The site on dynein light chain roadblock from birds (Aves) posed a mixed chemical problem. Helices, loops and a short strand placed hydrophobic side chains beside charges and polar backbone groups, so a binder had to cover nonpolar surface while compensating the polar groups it shielded from water.

Target sequence: MAEVEETLKRIQSQKGVQGIIVVNSEGIPIKSTMDNSTTIQYAGLMHSFIMKARSTVRDIDPQNDLTFLRIRSKKNEIMVAPDKDYFLIVIQNPTE

Starting nanobody (VHH) sequence: QWQLVESGGGLVQAGGSLRLSCTASGFTVRSHLMAWYRQTAGNEREWVAFIYPRGYTTYAKSVKGRFTISRDNAKNTVYLQMNSLKPEDTAVYYCATITFKRGSNPKKHWGQGTPVTVSS

Computed backbone of the complex, before any changes:
């Protein structure tokens, strides 16, 4: 709990970070630096997407596992990283 | 004033089915994360299912394939269809919505609960 809060504060202070959402492996959003509607929208959509991405990586090579997912668009970049029992979702400005 | 009122609980034999209902007032279920939780005596409330505003649903491993969460936006009501019930599904079932404010822990808003007993 306190360790997660400190990590979120550190990442949120990094240049270009718009927000951070933490979801558990079942898609339950458990922490967010963003408003209610944004949190719910991203949590549901990204949980669905990362589950599919994880299975795709394993289907291509059963000895492999997803470690990081990055989606860059015109307005932002969405980064998703598995961390043990959680997914960390970071919304940030496009790099460069 | 936000209210959630559950109904449909009761006594059912193992292998049977029940449908729980949760009618919301003070907010719209269409725009909120709606959930079912359950609680057995002496334990904390356990998550069962979510339905997101866009219709995406998620389930606890113990109920996946047997339970279905759904909603009727016109009636402002969320449902839990429970099939193939087991004695371990015996609990008080709670409807909930979860809201997130920037920089704060999630806030859960609970109904009063509806008891379900599954006999062997």
């Amino acid at each position: 709990m306190a360790e997660v809060e400190e990590t979120l504060k550190r990442i949120q202070s990094q240049k270009g970070v718009q927000g951070i959402i933490v979801v558990n492996s079942e898609g339950i959003p458990i922490k967010s630096t963003m408003d209610n509607s944004t949190t719910i929208q991203y949590a549901g959509l990204m949980h669905s997407f990362i589950m599919k991405a994880r299975s795709t990586v394993r289907d291509i090579d059963p000895q492999n596992d997803l470690t990081f997912l990055r989606i860059r668009s015109k307005k932002n970049e969405i980064m998703v990283a598995p961390d043990k029992d959680y997914f960390l979702i970071v919304i940030q400005n496009p790099t460069e | 004033q936000w209210q959630l009122v559950e109904s449909g609980g009761g006594l059912v034999q193992a292998g049977g089915s029940l449908r729980l209902s949760c009618t919301a007032s003070g907010f719209t279920v269409r725009s909120h994360l709606m959930a079912w939780y359950r609680q057995t005596a002496g334990n904390e409330r356990e998550w069962v299912a979510f339905i997101y505003p866009r219709g995406y649903t998620t389930y606890a491993k113990s109920v996946k394939g047997r339970f279905t969460i759904s909603r009727d936006n016109a009636k402002n009501t969320v449902y839990l269809q429970m099939n193939s019930l087991k004695p371990e599904d015996t609990a008080v079932y709670y409807c909930a919505t979860i809201t997130f404010k920037r920089g704060s822990n999630p806030k859960k808003h609970w109904g009063q609960g509806t008891p379900v007993t599954v006999s062997s």

All structures and binding outcomes were computed, and none was confirmed by measurement. Each candidate was built from and compared with the reference, the best design up to that point. Numbering is sequential along each chain, not by an antibody scheme, and residues belong to the nanobody unless marked as the target's.

## Candidate 1

In simulations, the variant carrying Y56F in CDR2 with T99R and P106T in CDR3 was predicted to bind less favorably than the reference, the starting design. It lost a phenolic hydroxyl, gained a positive charge and gave up a rigid proline. Neither design could be placed reliably on the target, so contacts offered no explanation.

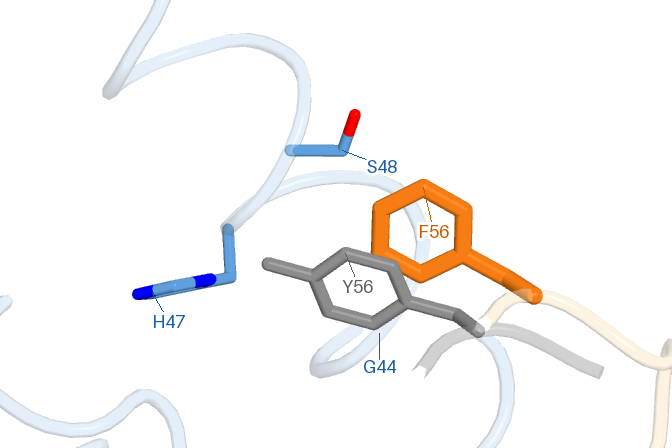
Y56F near target G44, H47 and S48, with the old side chain gray, the new one orange and target residues blue. These views use one predicted model apiece and draw its polar contacts as dashes; the description keeps to bonds found in a majority of the models.

## Candidate 2

Introduced together, Y52I and R54G in CDR2 and R102L in CDR3 produced a predicted loss in binding. An aromatic ring and two positive charges disappeared, but their separate roles remained unresolved.

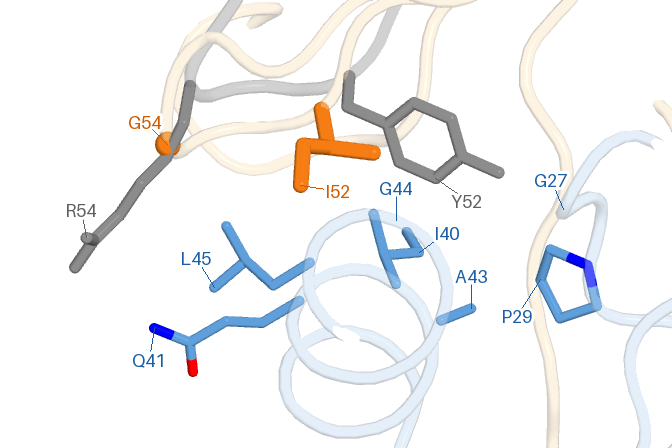
Y52I and R54G near target G27, I40, G44 and L45.

## Candidate 3

With Y56F alone, the computed verdict for binding was impairment. Only a hydroxyl was removed, suggesting that this CDR2 group mattered, although the uncertain pose identified no partner for it.

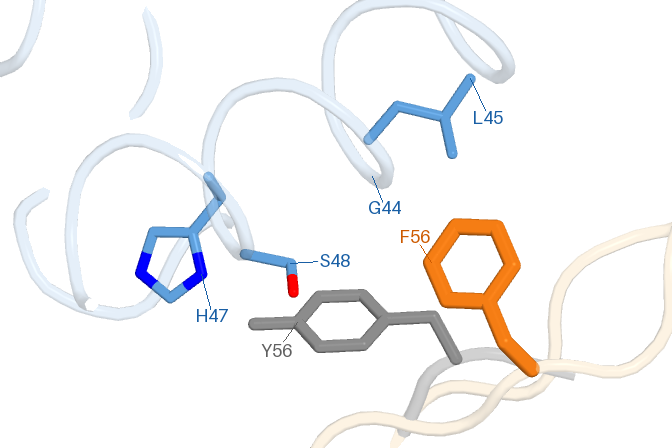
Y56F near target G44, L45, H47 and S48.

## Candidate 4

In complex with the target, the CDR3 variant N105Y was predicted to bind less favorably than the reference. A bulky ring may have suited this position less than a compact polar group, but no dependable structure confirmed that.

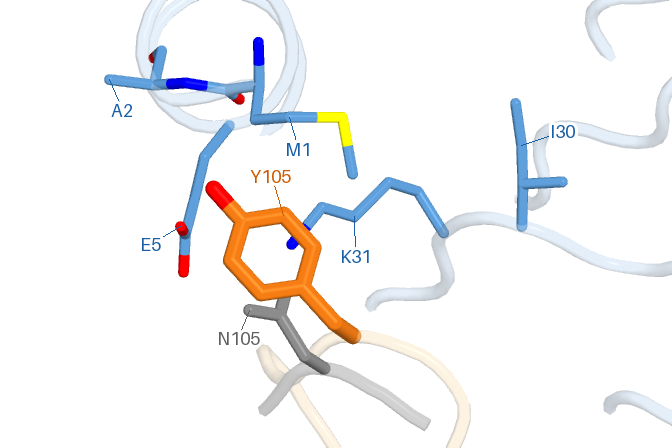
N105Y near target E5, I30 and K31.

## Candidate 5

Placed in the reference's CDR3, I98W lowered predicted binding. Exchanging a branched aliphatic side chain for a large indole left the pose unsettled and the cause unknown.

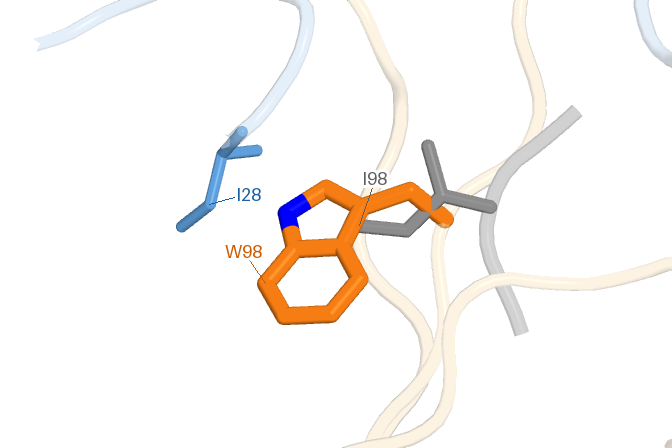
I98W near target I28.

## Candidate 6

For R102G, N105D and P106E, the predicted verdict was essentially no change. CDR3 became considerably more negative without finding a definite position on the target, and the replacements were dropped.

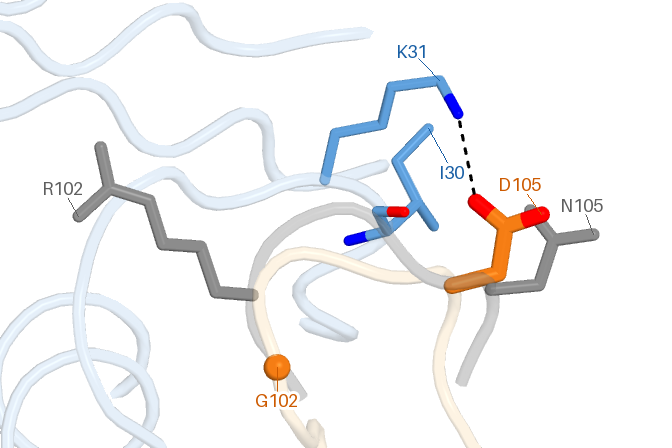
R102G and N105D near target I30 and K31, with the old binder overlaid on the new pose.

## Candidate 7

Simulated with the target, the variant combining L33V in CDR1 and F100N in CDR3 was predicted to bind less favorably than the reference. Both replacements reduced hydrophobic surface, a possible cause that the unreliable poses could not establish.

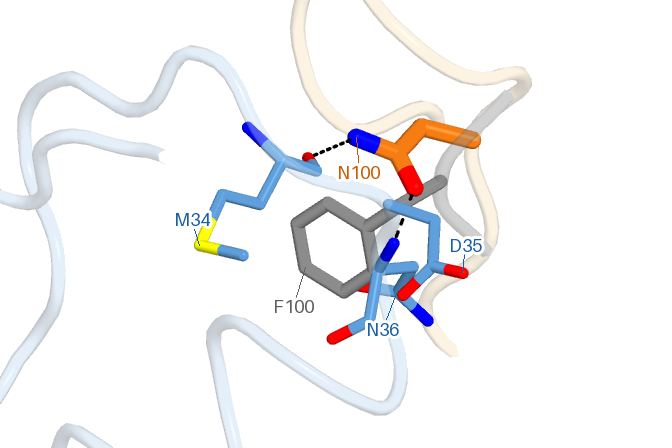
F100N near target M34, D35 and N36, with the old binder overlaid on the new pose.

## Candidate 8

Introduced into CDR3, T99Y produced no net change in predicted binding. The added ring had no identifiable partner, and the starting design remained the reference.

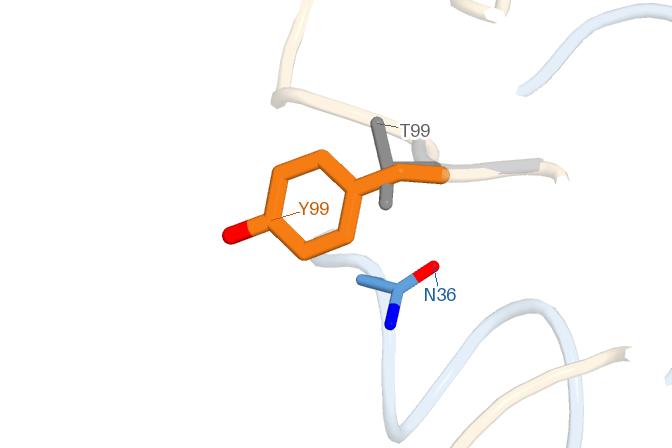
T99Y near target N36.

## Candidate 9

With P106Q in CDR3, the computed verdict for binding was improvement. A well-defined pose emerged, in which Q106 hydrogen-bonded to the backbone of target P29, lay against target I30 and paired with that residue backbone to backbone.

Proline lacks a backbone NH and restricts the chain's shape. Glutamine probably helped by permitting this pairing while supplying a neutral amide side chain. Removing proline had brought no gain in the earlier combinations containing threonine or glutamate here. P106Q was carried forward.

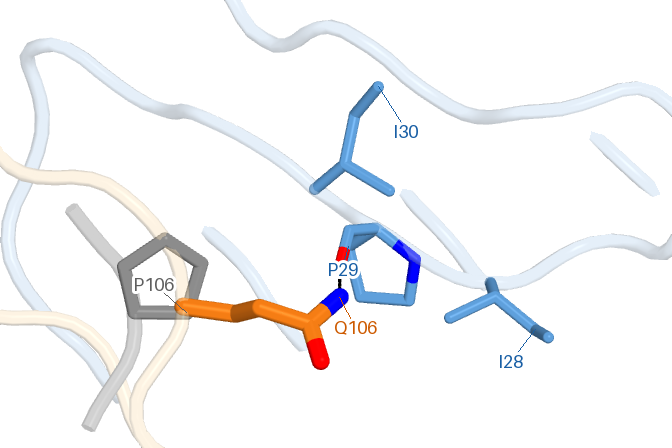
P106Q near target I28, P29 and I30.

## Candidate 10

In simulations, the variant with H32Y in CDR1 and K101E and N105D in CDR3 was predicted to bind about as favorably as the reference. Y32 brushed target N36, whereas histidine had no lasting contact, and position 101 stayed peripheral. D105 turned a hydrogen bond with target K31 into a salt bridge but lay near the negative target E5. Attraction and repulsion may have cancelled, and the reference stood.

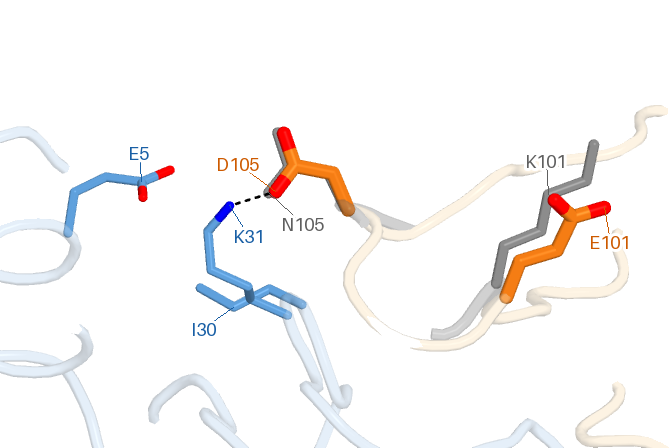
N105D and K101E with target E5, I30 and K31.

## Candidate 11

Introduced together, Y56R in CDR2 and I98F in CDR3 produced a large predicted loss in binding. Y56 had rested against the target helix at G44, H47 and S48 and hydrogen-bonded to H47, while I98 had only grazed target N36 and I40. The variant no longer had a reliable pose. Losing the tyrosine's interactions was a plausible cause, though added bulk at 98 could also have contributed.

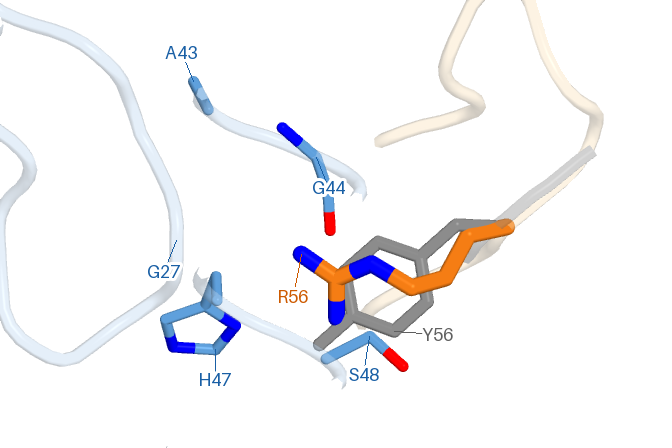
Y56R near target G44, H47 and S48, with the variant overlaid on the earlier design's pose.

## Candidate 12

For H32Y in CDR1 with G103W in CDR3, the predicted verdict was a large improvement. G103 had offered only backbone hydrogen bonding to target S32. W103 kept this and added packing against target T33 and the helical target residues L8, K9 and Q12. Y32 lightly touched target N36 and I40.

Elsewhere, F100 settled onto target S32 and I40, and R102 onto target T33, while L33 and Y52 lost some contacts. An aromatic ring plausibly covered surface that glycine left bare, but neither replacement was tested alone. Both were carried forward.

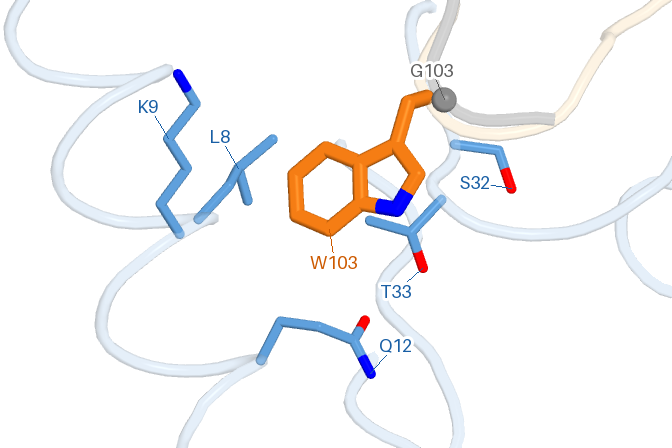
G103W near target L8, K9, Q12, S32 and T33.

## Candidate 13

In complex with the target, the variant with S31T in CDR1 and R102S and N105D in CDR3 was predicted to bind far less favorably than the reference. Position 31 lost its faint contact with target I40. R102 had lain along target T33 and M34, which the short serine only skimmed. D105 again bridged to target K31 near the like-charged target E5. F100 lost its packing against target S32 and I40, although L33 and Y52 regained contacts. No single cause could be assigned.

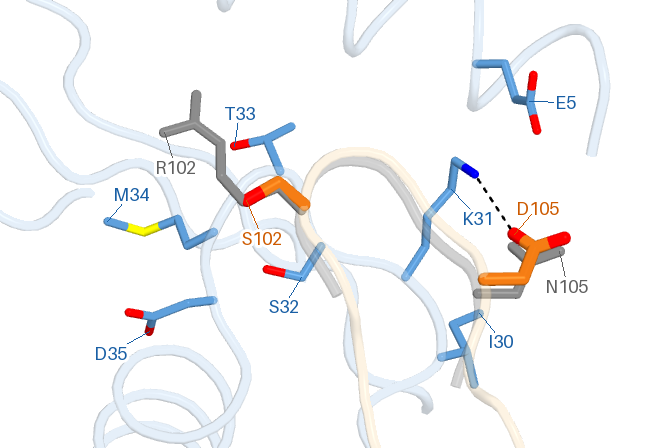
R102S and N105D near target E5, K31, T33 and M34.

## Candidate 14

Introduced without N105D, S31T and R102S produced a large loss in computed binding. The same contacts faded at positions 31, 100 and 102, and Q106 also lost its packing against target I30. The aspartate was therefore unnecessary for the preceding loss. Arginine's long side chain may have braced CDR3 against the target, although threonine's extra methyl at 31 could not be excluded.

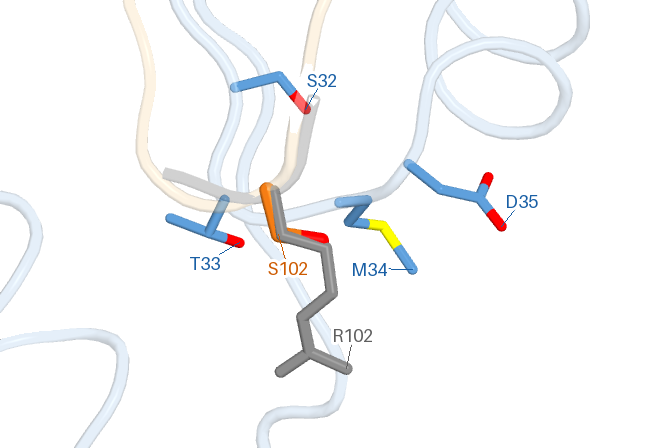
R102S near target S32, T33, M34 and D35.

## Candidate 15

With R30S in CDR1, T58G in CDR2 and N105D in CDR3, the computed verdict was improvement. Position 30 had no stable target contact before or after, and G58 gave up threonine's packing against target H47. D105 exchanged the hydrogen bond to target K31 for a salt bridge, this time without a close approach to target E5.

L33 regained target P29, F50 met target G27, and Y52 hydrogen-bonded to that glycine's backbone, while R102 eased off target T33. The charge pair or a reseating of CDR2 may have helped, but the effects were not separated. All three replacements were carried forward.

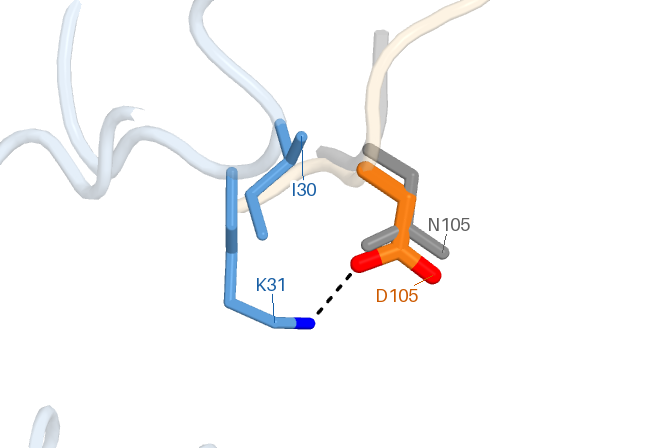
N105D near target I30 and K31.

## Candidate 16

In simulations, the variant with Y32H in CDR1 and W103Y and Q106T in CDR3 was predicted to bind far less favorably than the reference. Position 32 lost its light touch on target N36. Y103 retained target S32 and T33 but no longer packed against target L8, K9 and Q12. T106 kept its interactions with target I30 but lacked glutamine's hydrogen bond to target P29.

Backbone pairing also disappeared between F100 and target N36, and between S104 and target S32. This suggested a general loosening of CDR3 without identifying the responsible replacement.

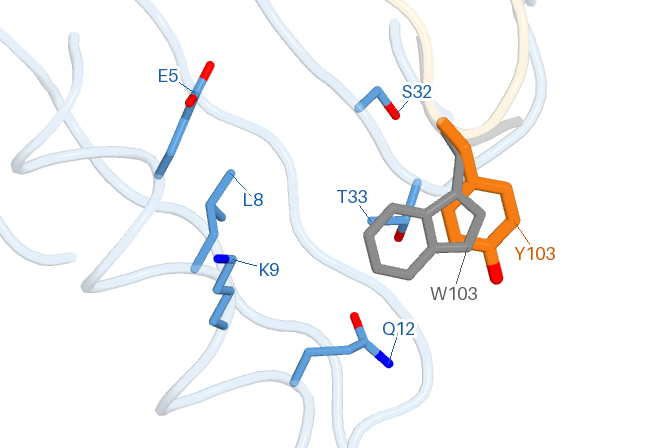
W103Y near target L8, K9, Q12, S32 and T33.

## Candidate 17

Placed in the reference, L33W in CDR1 with Y52H and Y56M in CDR2 sharply reduced predicted binding. W33 kept leucine's contacts with target P29 and I40 and extended to target G27 and I28. H52 hydrogen-bonded to the target backbone at I40 instead of G27 and lost target A43 and G44. M56 lay against target G44 and L45, giving up target H47 and S48.

F50 and F100 also lost some packing. The tyrosines' combination of ring and hydroxyl may have been hard to replace, or the bulky W33 may have displaced its neighbors.

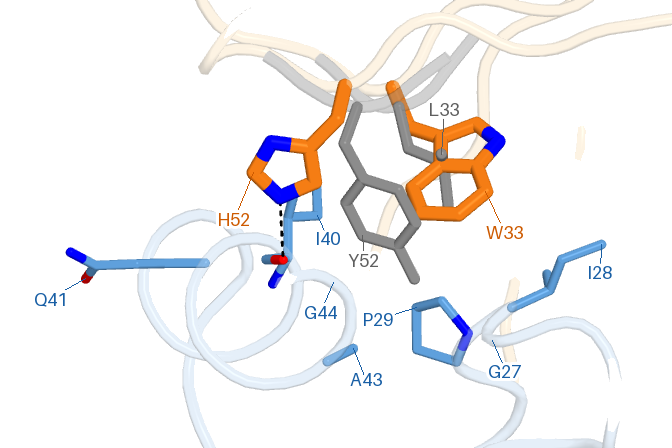
Y52H and L33W near target G27, I28, P29, I40 and G44.

## Candidate 18

For W103Y alone, the predicted verdict was essentially no change. Tyrosine gave up packing against target L8, K9 and Q12, but stayed against target T33 and extended its backbone hydrogen bonding from target S32 to T33 as well. Either the helix contacts were dispensable or the new bond compensated. Candidate 16's loss thus appeared to require Y32H, Q106T or both. The reference kept W103.

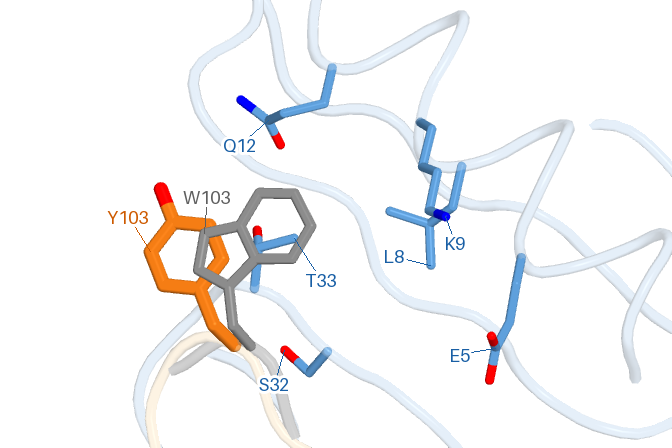
W103Y with target L8, K9, Q12, S32 and T33.

## Candidate 19

Simulated with the target, the CDR3 variant carrying F100Q and W103E was predicted to bind far less favorably than the reference. Q100 kept part of phenylalanine's footprint but lost target S32 and I40 and the backbone pairing with target N36. E103 retained only its backbone link to target S32. Nearby, R102 lost packing, and S104 and Q106 lost backbone pairing. The polar side chains probably supported the loop less well than aromatic rings, though their shares of the loss were unknown.

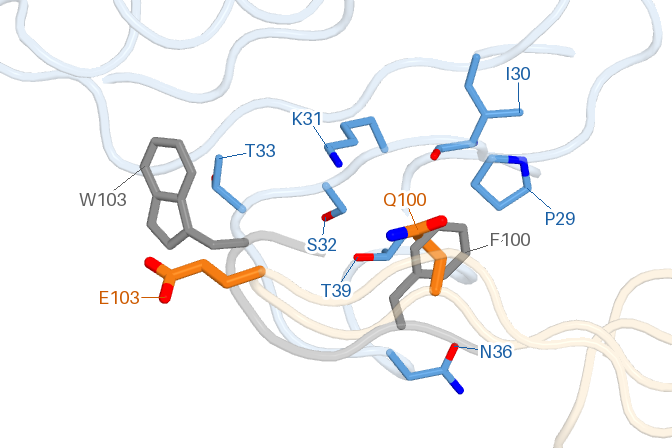
F100Q and W103E near target P29, S32, T33, N36 and T39.

## What the predictions favored

Candidate 15 was the best design overall, carrying R30S, H32Y, T58G, G103W, N105D and P106Q. Its predicted binding was far better than the starting design's, and its interface was modelled with confidence.

Final sequence: QWQLVESGGGLVQAGGSLRLSCTASGFTVSSYLMAWYRQTAGNEREWVAFIYPRGYTGYAKSVKGRFTISRDNAKNTVYLQMNSLKPEDTAVYYCATITFKRWSDQKKHWGQGTPVTVSS

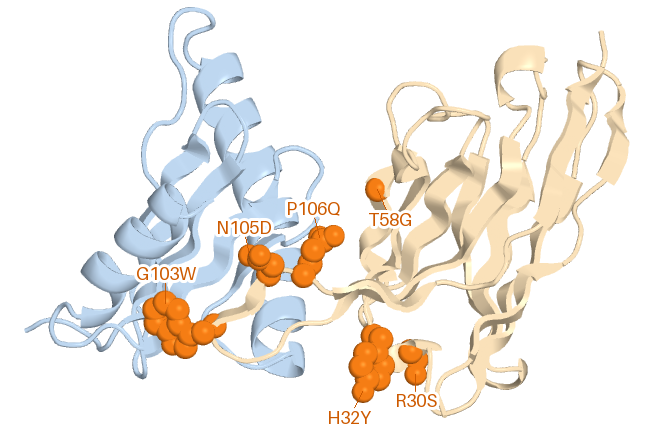
The whole final complex, with the target pale blue, the binder pale orange and side chains that differ from the start as orange spheres.

The predictions favored a CDR3 paired with the target's strand, through the backbones of residues 103 and 104 at target S32 and residue 106 at target I30. Glutamine at 106, also bonding to target P29, was the only replacement that helped when tested alone. The favored loop had phenylalanine at 100 against target P29 and I40, and tryptophan or tyrosine at 103 against target T33. Arginine at 102 and aspartate at 105 formed salt bridges with target D35 and K31, respectively, though their support came only from combinations.

Outside CDR3, the models favored tyrosines at 52 and 56, with rings against the helix around target G44 and hydrogen bonds to target G27 and H47. L33, F50 and framework W47 provided hydrophobic cover for the target loop from E26 to P29.

The predictions disfavored proline at 106, tyrosine at 105, tryptophan at 98 and removal of the hydroxyl at 56. Less directly, they argued against shortening R102 or replacing the aromatic side chains at 100 and 103 with amides or acids.